# Designing an antibody against ribosomal protein uS17

The target is the bacterial small ribosomal subunit protein uS17.

Target sequence: MSKIMSDTTNPEATPERNLRKSREGVVVSNKMNKTIVIAIVERIRHQKYEKFITRTKKLYAHDETNSAQIGDRVRVMETRPLSKLKRWRVIEILERAK

Starting antibody Fv, with VH and VL each numbered sequentially: VH: EVQLVESGGGLVQPGGSLRLSCAASGYTITEKELHWVRQAPGKGLEWVGMIDPKDGVTRFNPNFKDRFTISADTSKNTAYLQMNSLRAEDTAVYYCATLGIITQGLDYWGQGTLVTVSS VL: DIQMTQSPSSLSASVGDRVTITCKSSQSITDSETGDEYLAWYQQKPGKAPKLLIYWVDILQSGVPSRFSGSGSGTDFTLTISSLQPEDFATYYCQQKNDYSITFGQGTKVEIK

All structures and outcomes here are computed by a structural model, so they are plausible but untested by experiment.

## 1. VH I101R

What does I101R do in VH CDR-H3?

Result: The variant is expected to be a weaker binder. Ile101 rests against target Val41 and makes a backbone hydrogen bond to target Thr56. With arginine, the antibody has no reliable predicted placement. A long, charged side chain probably suits this nonpolar spot poorly, and the start remains the working design.

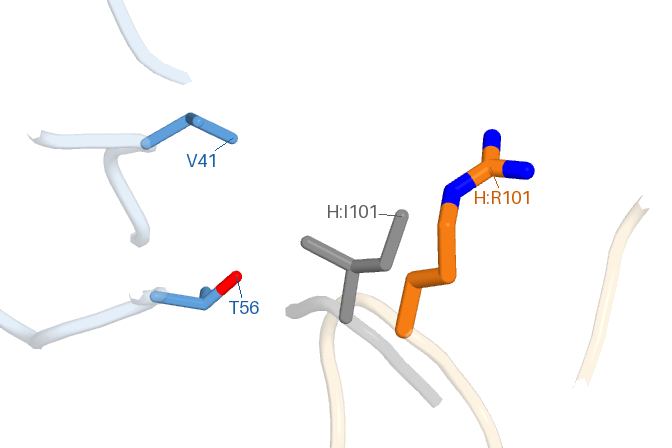
VH I101R beside target Val41 and Thr56, with the old side chain gray, the new one orange and target residues blue. Here and below, any dashes link polar atoms that lie close in one sampled model; the text counts only contacts that most of the models share.

## 2. VL E33D

Does shortening an acid in VL CDR-L1, through E33D, matter?

Result: Expected binding is about the same. Glutamate and aspartate each form a salt bridge with target Arg55, suggesting that either length can deliver the charge. Glu33 stays.

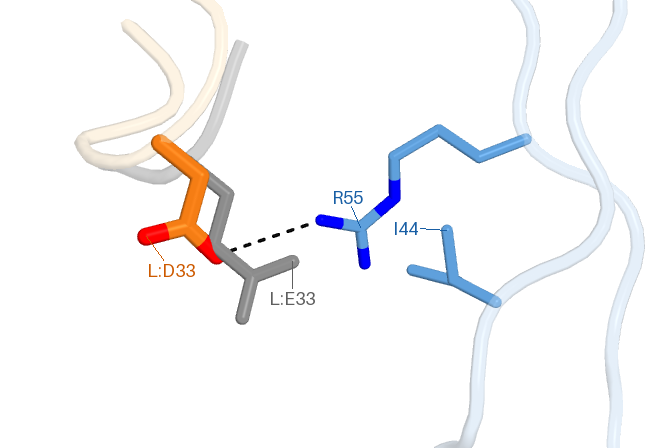
VL E33D with target Ile44 and Arg55.

## 3. VH V57F

How does V57F fare in VH CDR-H2?

Result: This design is expected to be a stronger binder. Val57 only grazes target Lys51, whereas phenylalanine lies against both Lys51 and target Tyr49. VH Asp52 gains a salt bridge to Lys51 and VL Tyr100 meets Tyr49, although VH Lys54 comes near the like-charged target Arg43. The ring probably covers surface that valine cannot reach. This becomes the working design.

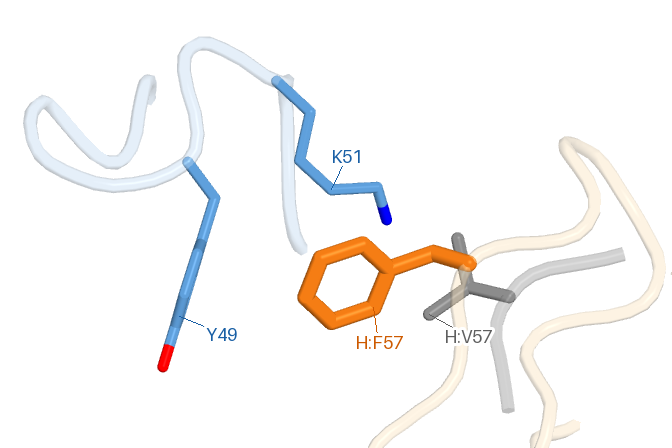
VH V57F with target Tyr49 and Lys51.

## 4. VL T30Y/D36V

What follows from T30Y/D36V in VL CDR-L1?

Result: A stronger binder is expected, and both changes are carried forward. Position 30 makes no lasting contact with either side chain. Asp36 lies against target Lys57 and hydrogen-bonds to the backbone of target Lys58. Valine contacts both lysines, plausibly along their hydrocarbon stems.

VL Thr34 now touches target Thr56 and forms a backbone-to-backbone hydrogen bond with Lys58, while VH Gln104 leaves Thr56 and VL Trp56 leaves Lys57. The loop may sit better, but neither change can be credited alone.

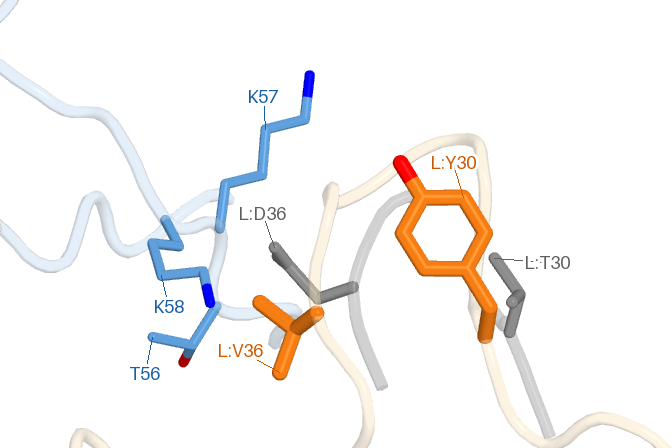
VL T30Y/D36V with target Thr56, Lys57 and Lys58.

## 5. VH D52S and VL T34S

What happens with serines at VH D52S in CDR-H2 and VL T34S in CDR-L1?

Result: The pair is expected to give a much weaker binder. VH Ser52 loses the salt bridge to target Lys51 and finds no replacement. VL Ser34 keeps threonine's contacts with target Arg55 and Lys57 and its backbone bond to Lys58, but lets go of target Thr56. The missing charge is a plausible cause, though the effects cannot be separated. Neither serine is kept.

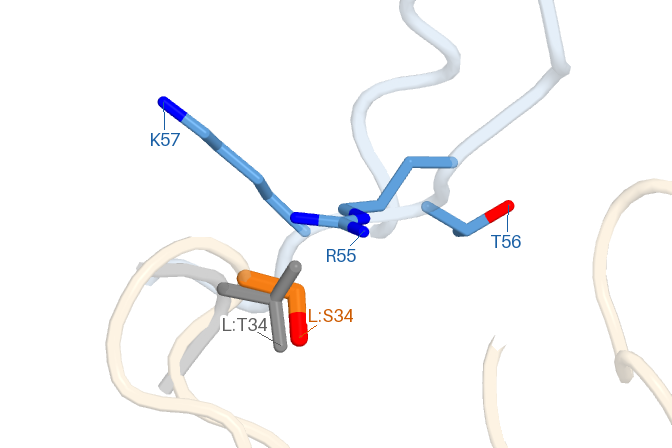
VL T34S with target Arg55, Thr56 and Lys57.

## 6. VL D31T/D58T

What about VL D31T/D58T, in CDR-L1 and CDR-L2?

Result: Expected binding is far weaker, so both aspartates stay. In the working design, Asp31 has no consistent contact and Asp58 only brushes target Lys31. Neither threonine engages the target. VL Thr34 loses target Thr56, while VL Asp99 and Tyr100 reach target His46, and Tyr100 also meets Lys48.

These contacts do not explain so large a drop. Removing negative charge near a basic target may contribute.

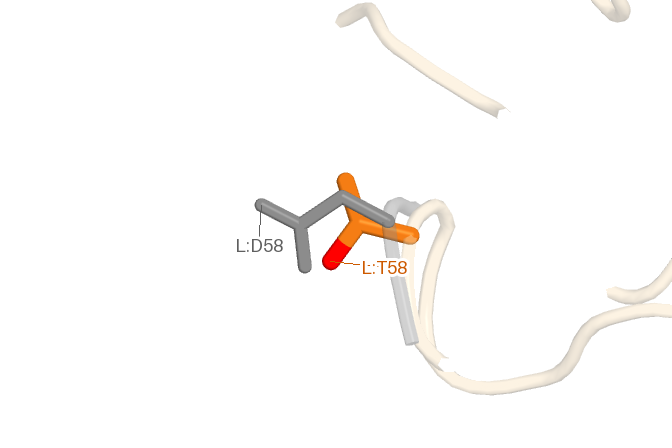
VL D58T, with no target residue near enough to be drawn.

## 7. VL E33D/T34D/Y100N

How does the antibody respond to VL E33D/T34D/Y100N, spanning CDR-L1 and CDR-L3?

Result: It is expected to be a much weaker binder. Position 33 only skims target Arg55 and Lys57, before and after. Asp34 forms a salt bridge with Arg55, as does VL Asp31, but it gives up threonine's contacts with target Thr56 and Lys57 and the backbone bond to Lys58. Asn100 trades ring contact with target Tyr49 for hydrogen bonds to Lys48 and Tyr49.

VH Ile102 also leaves target Ala39, and VL Val36 leaves Lys57. The new polar contacts apparently cannot repay the lost fit, and the set is dropped.

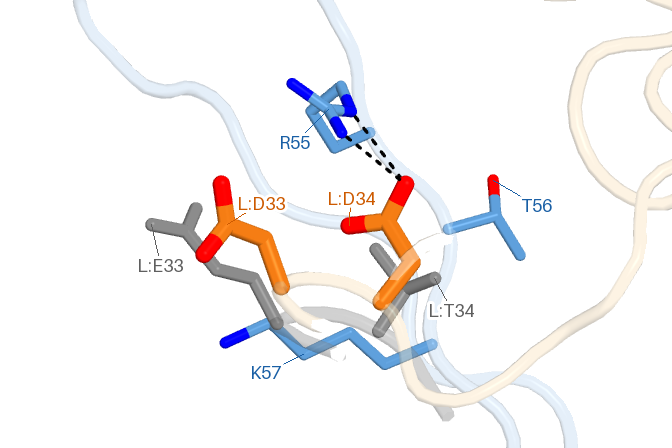
VL E33D/T34D with target Arg55, Thr56 and Lys57.

## 8. VL T34Q

What does T34Q do by itself in VL CDR-L1?

Result: The model expects a weaker binder. Glutamine still lies against target Arg55 and Lys57, but the Thr56 contact and the backbone bond to Lys58 disappear. Compact, branched threonine may hold the loop at the right distance for that bond, and it is retained.

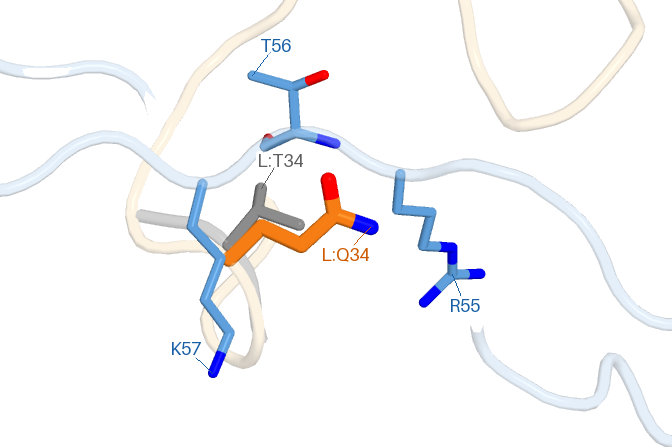
VL T34Q with target Arg55, Thr56 and Lys57.

## 9. VH D55E/I101P

Where does VH D55E/I101P, in CDR-H2 and CDR-H3, leave the design?

Result: It is expected to bind about as well as before. Glu55 moves its salt bridge from target Lys51 to Arg43 and touches target Phe52. VH Asp52 switches partners likewise, and VH Lys54 no longer crowds Arg43.

Pro101 keeps the backbone bond to target Thr56 but loses Val41. VH Ile102 loses target Ala39, while VH Gln104 gains contact and a hydrogen bond with Thr56. Gains and losses may cancel, and the working design stands.

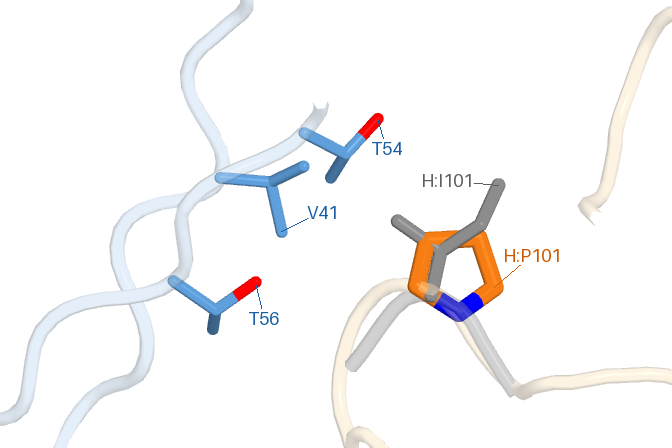
VH I101P with target Val41, Thr54 and Thr56.

## 10. VH D55N/F57Y

What comes of two conservative changes in VH CDR-H2, D55N/F57Y?

Result: A weaker binder is expected, and neither is adopted. Asn55 replaces the salt bridge to target Lys51 with close contact and hydrogen bonds involving Lys51 and the backbone of target Phe52. Tyr57 keeps target Tyr49 but shifts from Lys51 to Ile53.

VH Asp52 also loses its salt bridge, and VH Arg59 and VL Tyr100 no longer rest on Tyr49. Either the lost charge or the added hydroxyl could be responsible.

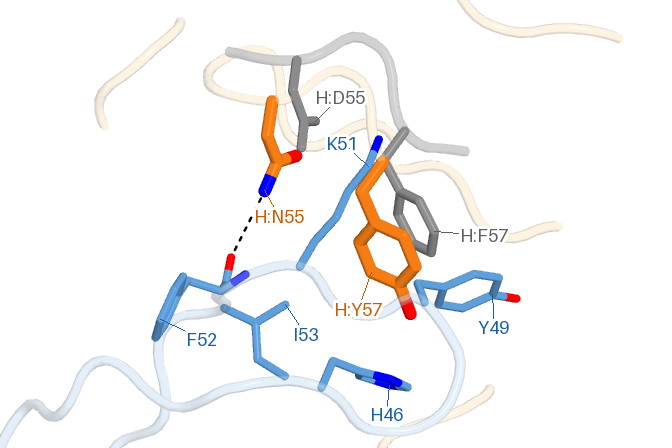
VH D55N/F57Y with target His46, Tyr49, Lys51, Phe52 and Ile53.

## 11. VL I102M

Does I102M in VL CDR-L3 make a difference?

Result: No real change in binding is expected. Neither side chain holds a contact with the target, which probably explains the indifference, although VL Asp99 gains contact with target His46. Isoleucine remains.

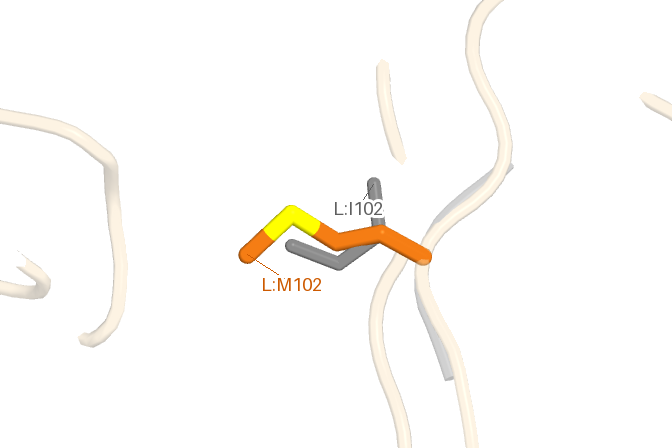
VL I102M, with no target residue within drawing range.

## 12. VH E31D/E33D and VL Y100F

What is the effect of VH E31D/E33D in CDR-H1 together with VL Y100F in CDR-L3?

Result: The combination is expected to be a stronger binder and becomes the working design. The VH acids make no persistent contact at either length. VL Tyr100 lies against target Tyr49, while Phe100 extends to His46 and Ile53 too. VL Asp99 gains His46, and VL Thr34 loses target Thr56.

Without its hydroxyl, the ring may settle better into this largely nonpolar patch, but the VH changes could also contribute.

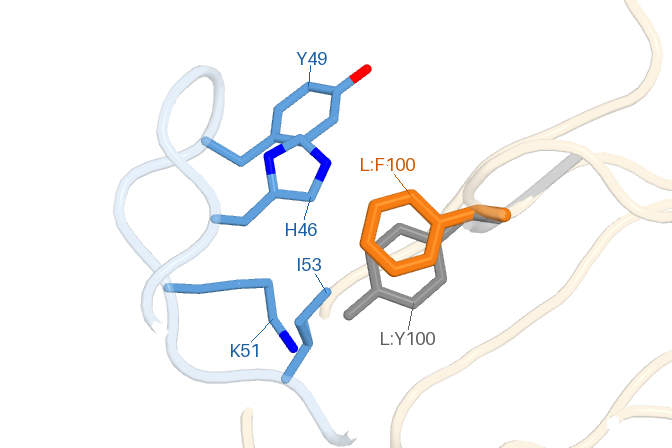
VL Y100F with target His46, Tyr49, Lys51 and Ile53.

## 13. VL F100N

What if F100N is the only change, in VL CDR-L3?

Result: The variant is expected to be a weaker binder. Asparagine makes only glancing contact with target His46 and Tyr49 and misses Ile53. VL Asp99 loses a hydrogen bond to His46, though it and VL Asp31 gain salt bridges to target Arg55. As in step 7, extra charge pairing seems not to replace the ring. Phe100 stays.

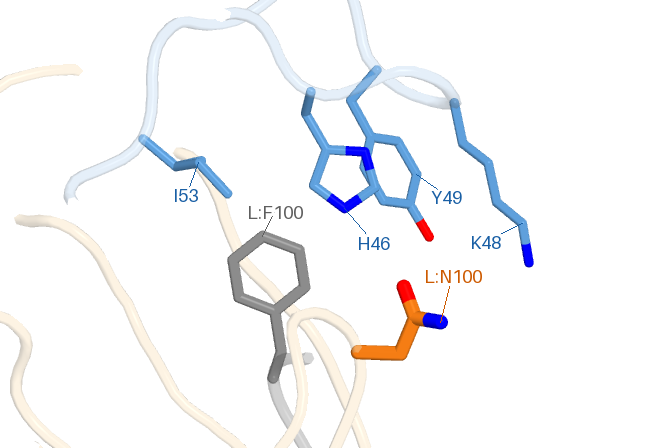
VL F100N with target His46, Lys48, Tyr49 and Ile53.

## 14. VH R59W

How does R59W play out in VH CDR-H2?

Result: Expected binding is essentially unchanged. Arg59 rests on target Tyr49 and hydrogen-bonds to it, while tryptophan keeps only the surface contact. Its broad ring may offset the missing bond. Arginine is kept.

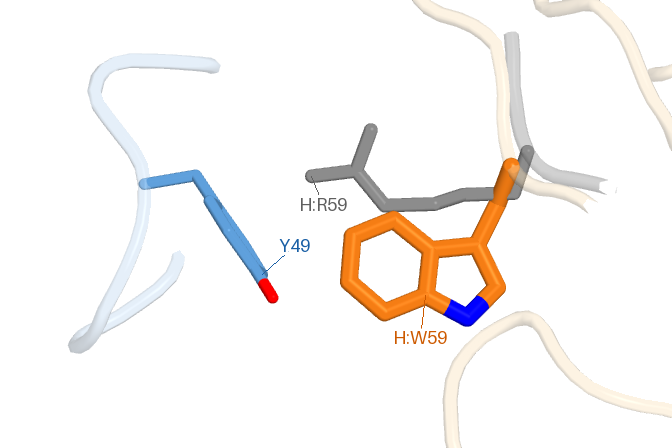
VH R59W with target Tyr49.

## 15. VL W56K

What does W56K do in VL CDR-L2?

Result: A far weaker binder is expected. Trp56 lies across target Ala39, Thr56 and Lys58, and with lysine the model cannot place the antibody with confidence. The change probably removes a broad nonpolar surface while bringing positive charge toward target Lys58. Tryptophan stays.

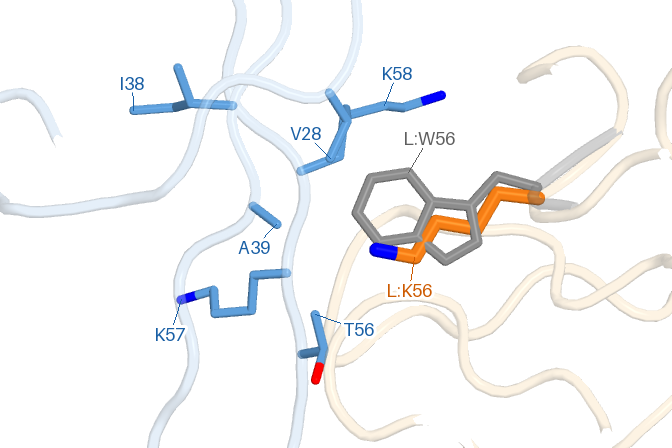
VL W56K, laid onto the earlier design's pose, with target Val28, Ile38, Ala39, Thr56, Lys57 and Lys58.

## What the predictions favor

The best design comes from step 12 and carries VH E31D/E33D/V57F and VL T30Y/D36V/Y100F. It is expected to be a much stronger binder than the start, with a confidently modelled interface.

Final sequence: VH: EVQLVESGGGLVQPGGSLRLSCAASGYTITDKDLHWVRQAPGKGLEWVGMIDPKDGFTRFNPNFKDRFTISADTSKNTAYLQMNSLRAEDTAVYYCATLGIITQGLDYWGQGTLVTVSS VL: DIQMTQSPSSLSASVGDRVTITCKSSQSIYDSETGVEYLAWYQQKPGKAPKLLIYWVDILQSGVPSRFSGSGSGTDFTLTISSLQPEDFATYYCQQKNDFSITFGQGTKVEIK

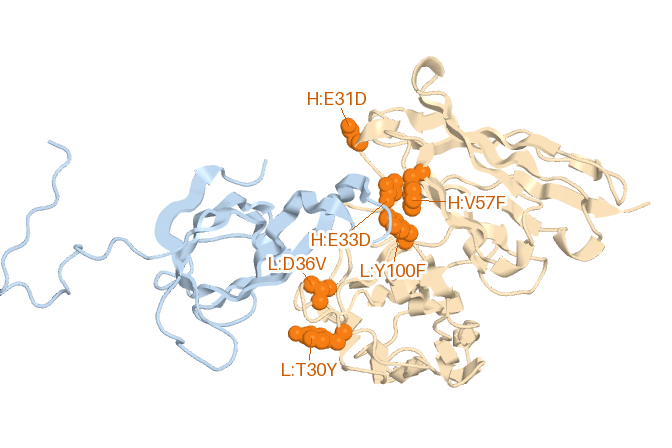
The whole final complex, with the target pale blue, the binder pale orange and side chains that differ from the start as orange spheres.

The predictions favor nonpolar side chains over the target's strands: VL Trp56 on Ala39, Thr56 and Lys58, VH Ile101 on Val41, VH Ile102 on Val26 and Ala39, and VL Ile59 on Val28. Around target Tyr49, they favor aromatic rings at VH 57 and VL 100, with phenylalanine at both in the best design. VH 59 accepts arginine or tryptophan.

Along target Arg55 to Lys58, compact VL Thr34 and Val36 fit well, with Thr34 and VL Tyr38 hydrogen-bonding to the target's backbone. Acids complement the basic surface, with VH Asp52 and Asp55 facing target Lys51 and VL Glu33 facing target Arg55.

The predictions argue against arginine at VH 101, lysine at VL 56, glutamine at VL 34 and trading the VL 100 ring for asparagine. They also caution against removing acids, even those with little direct contact, although that evidence comes only from combined changes.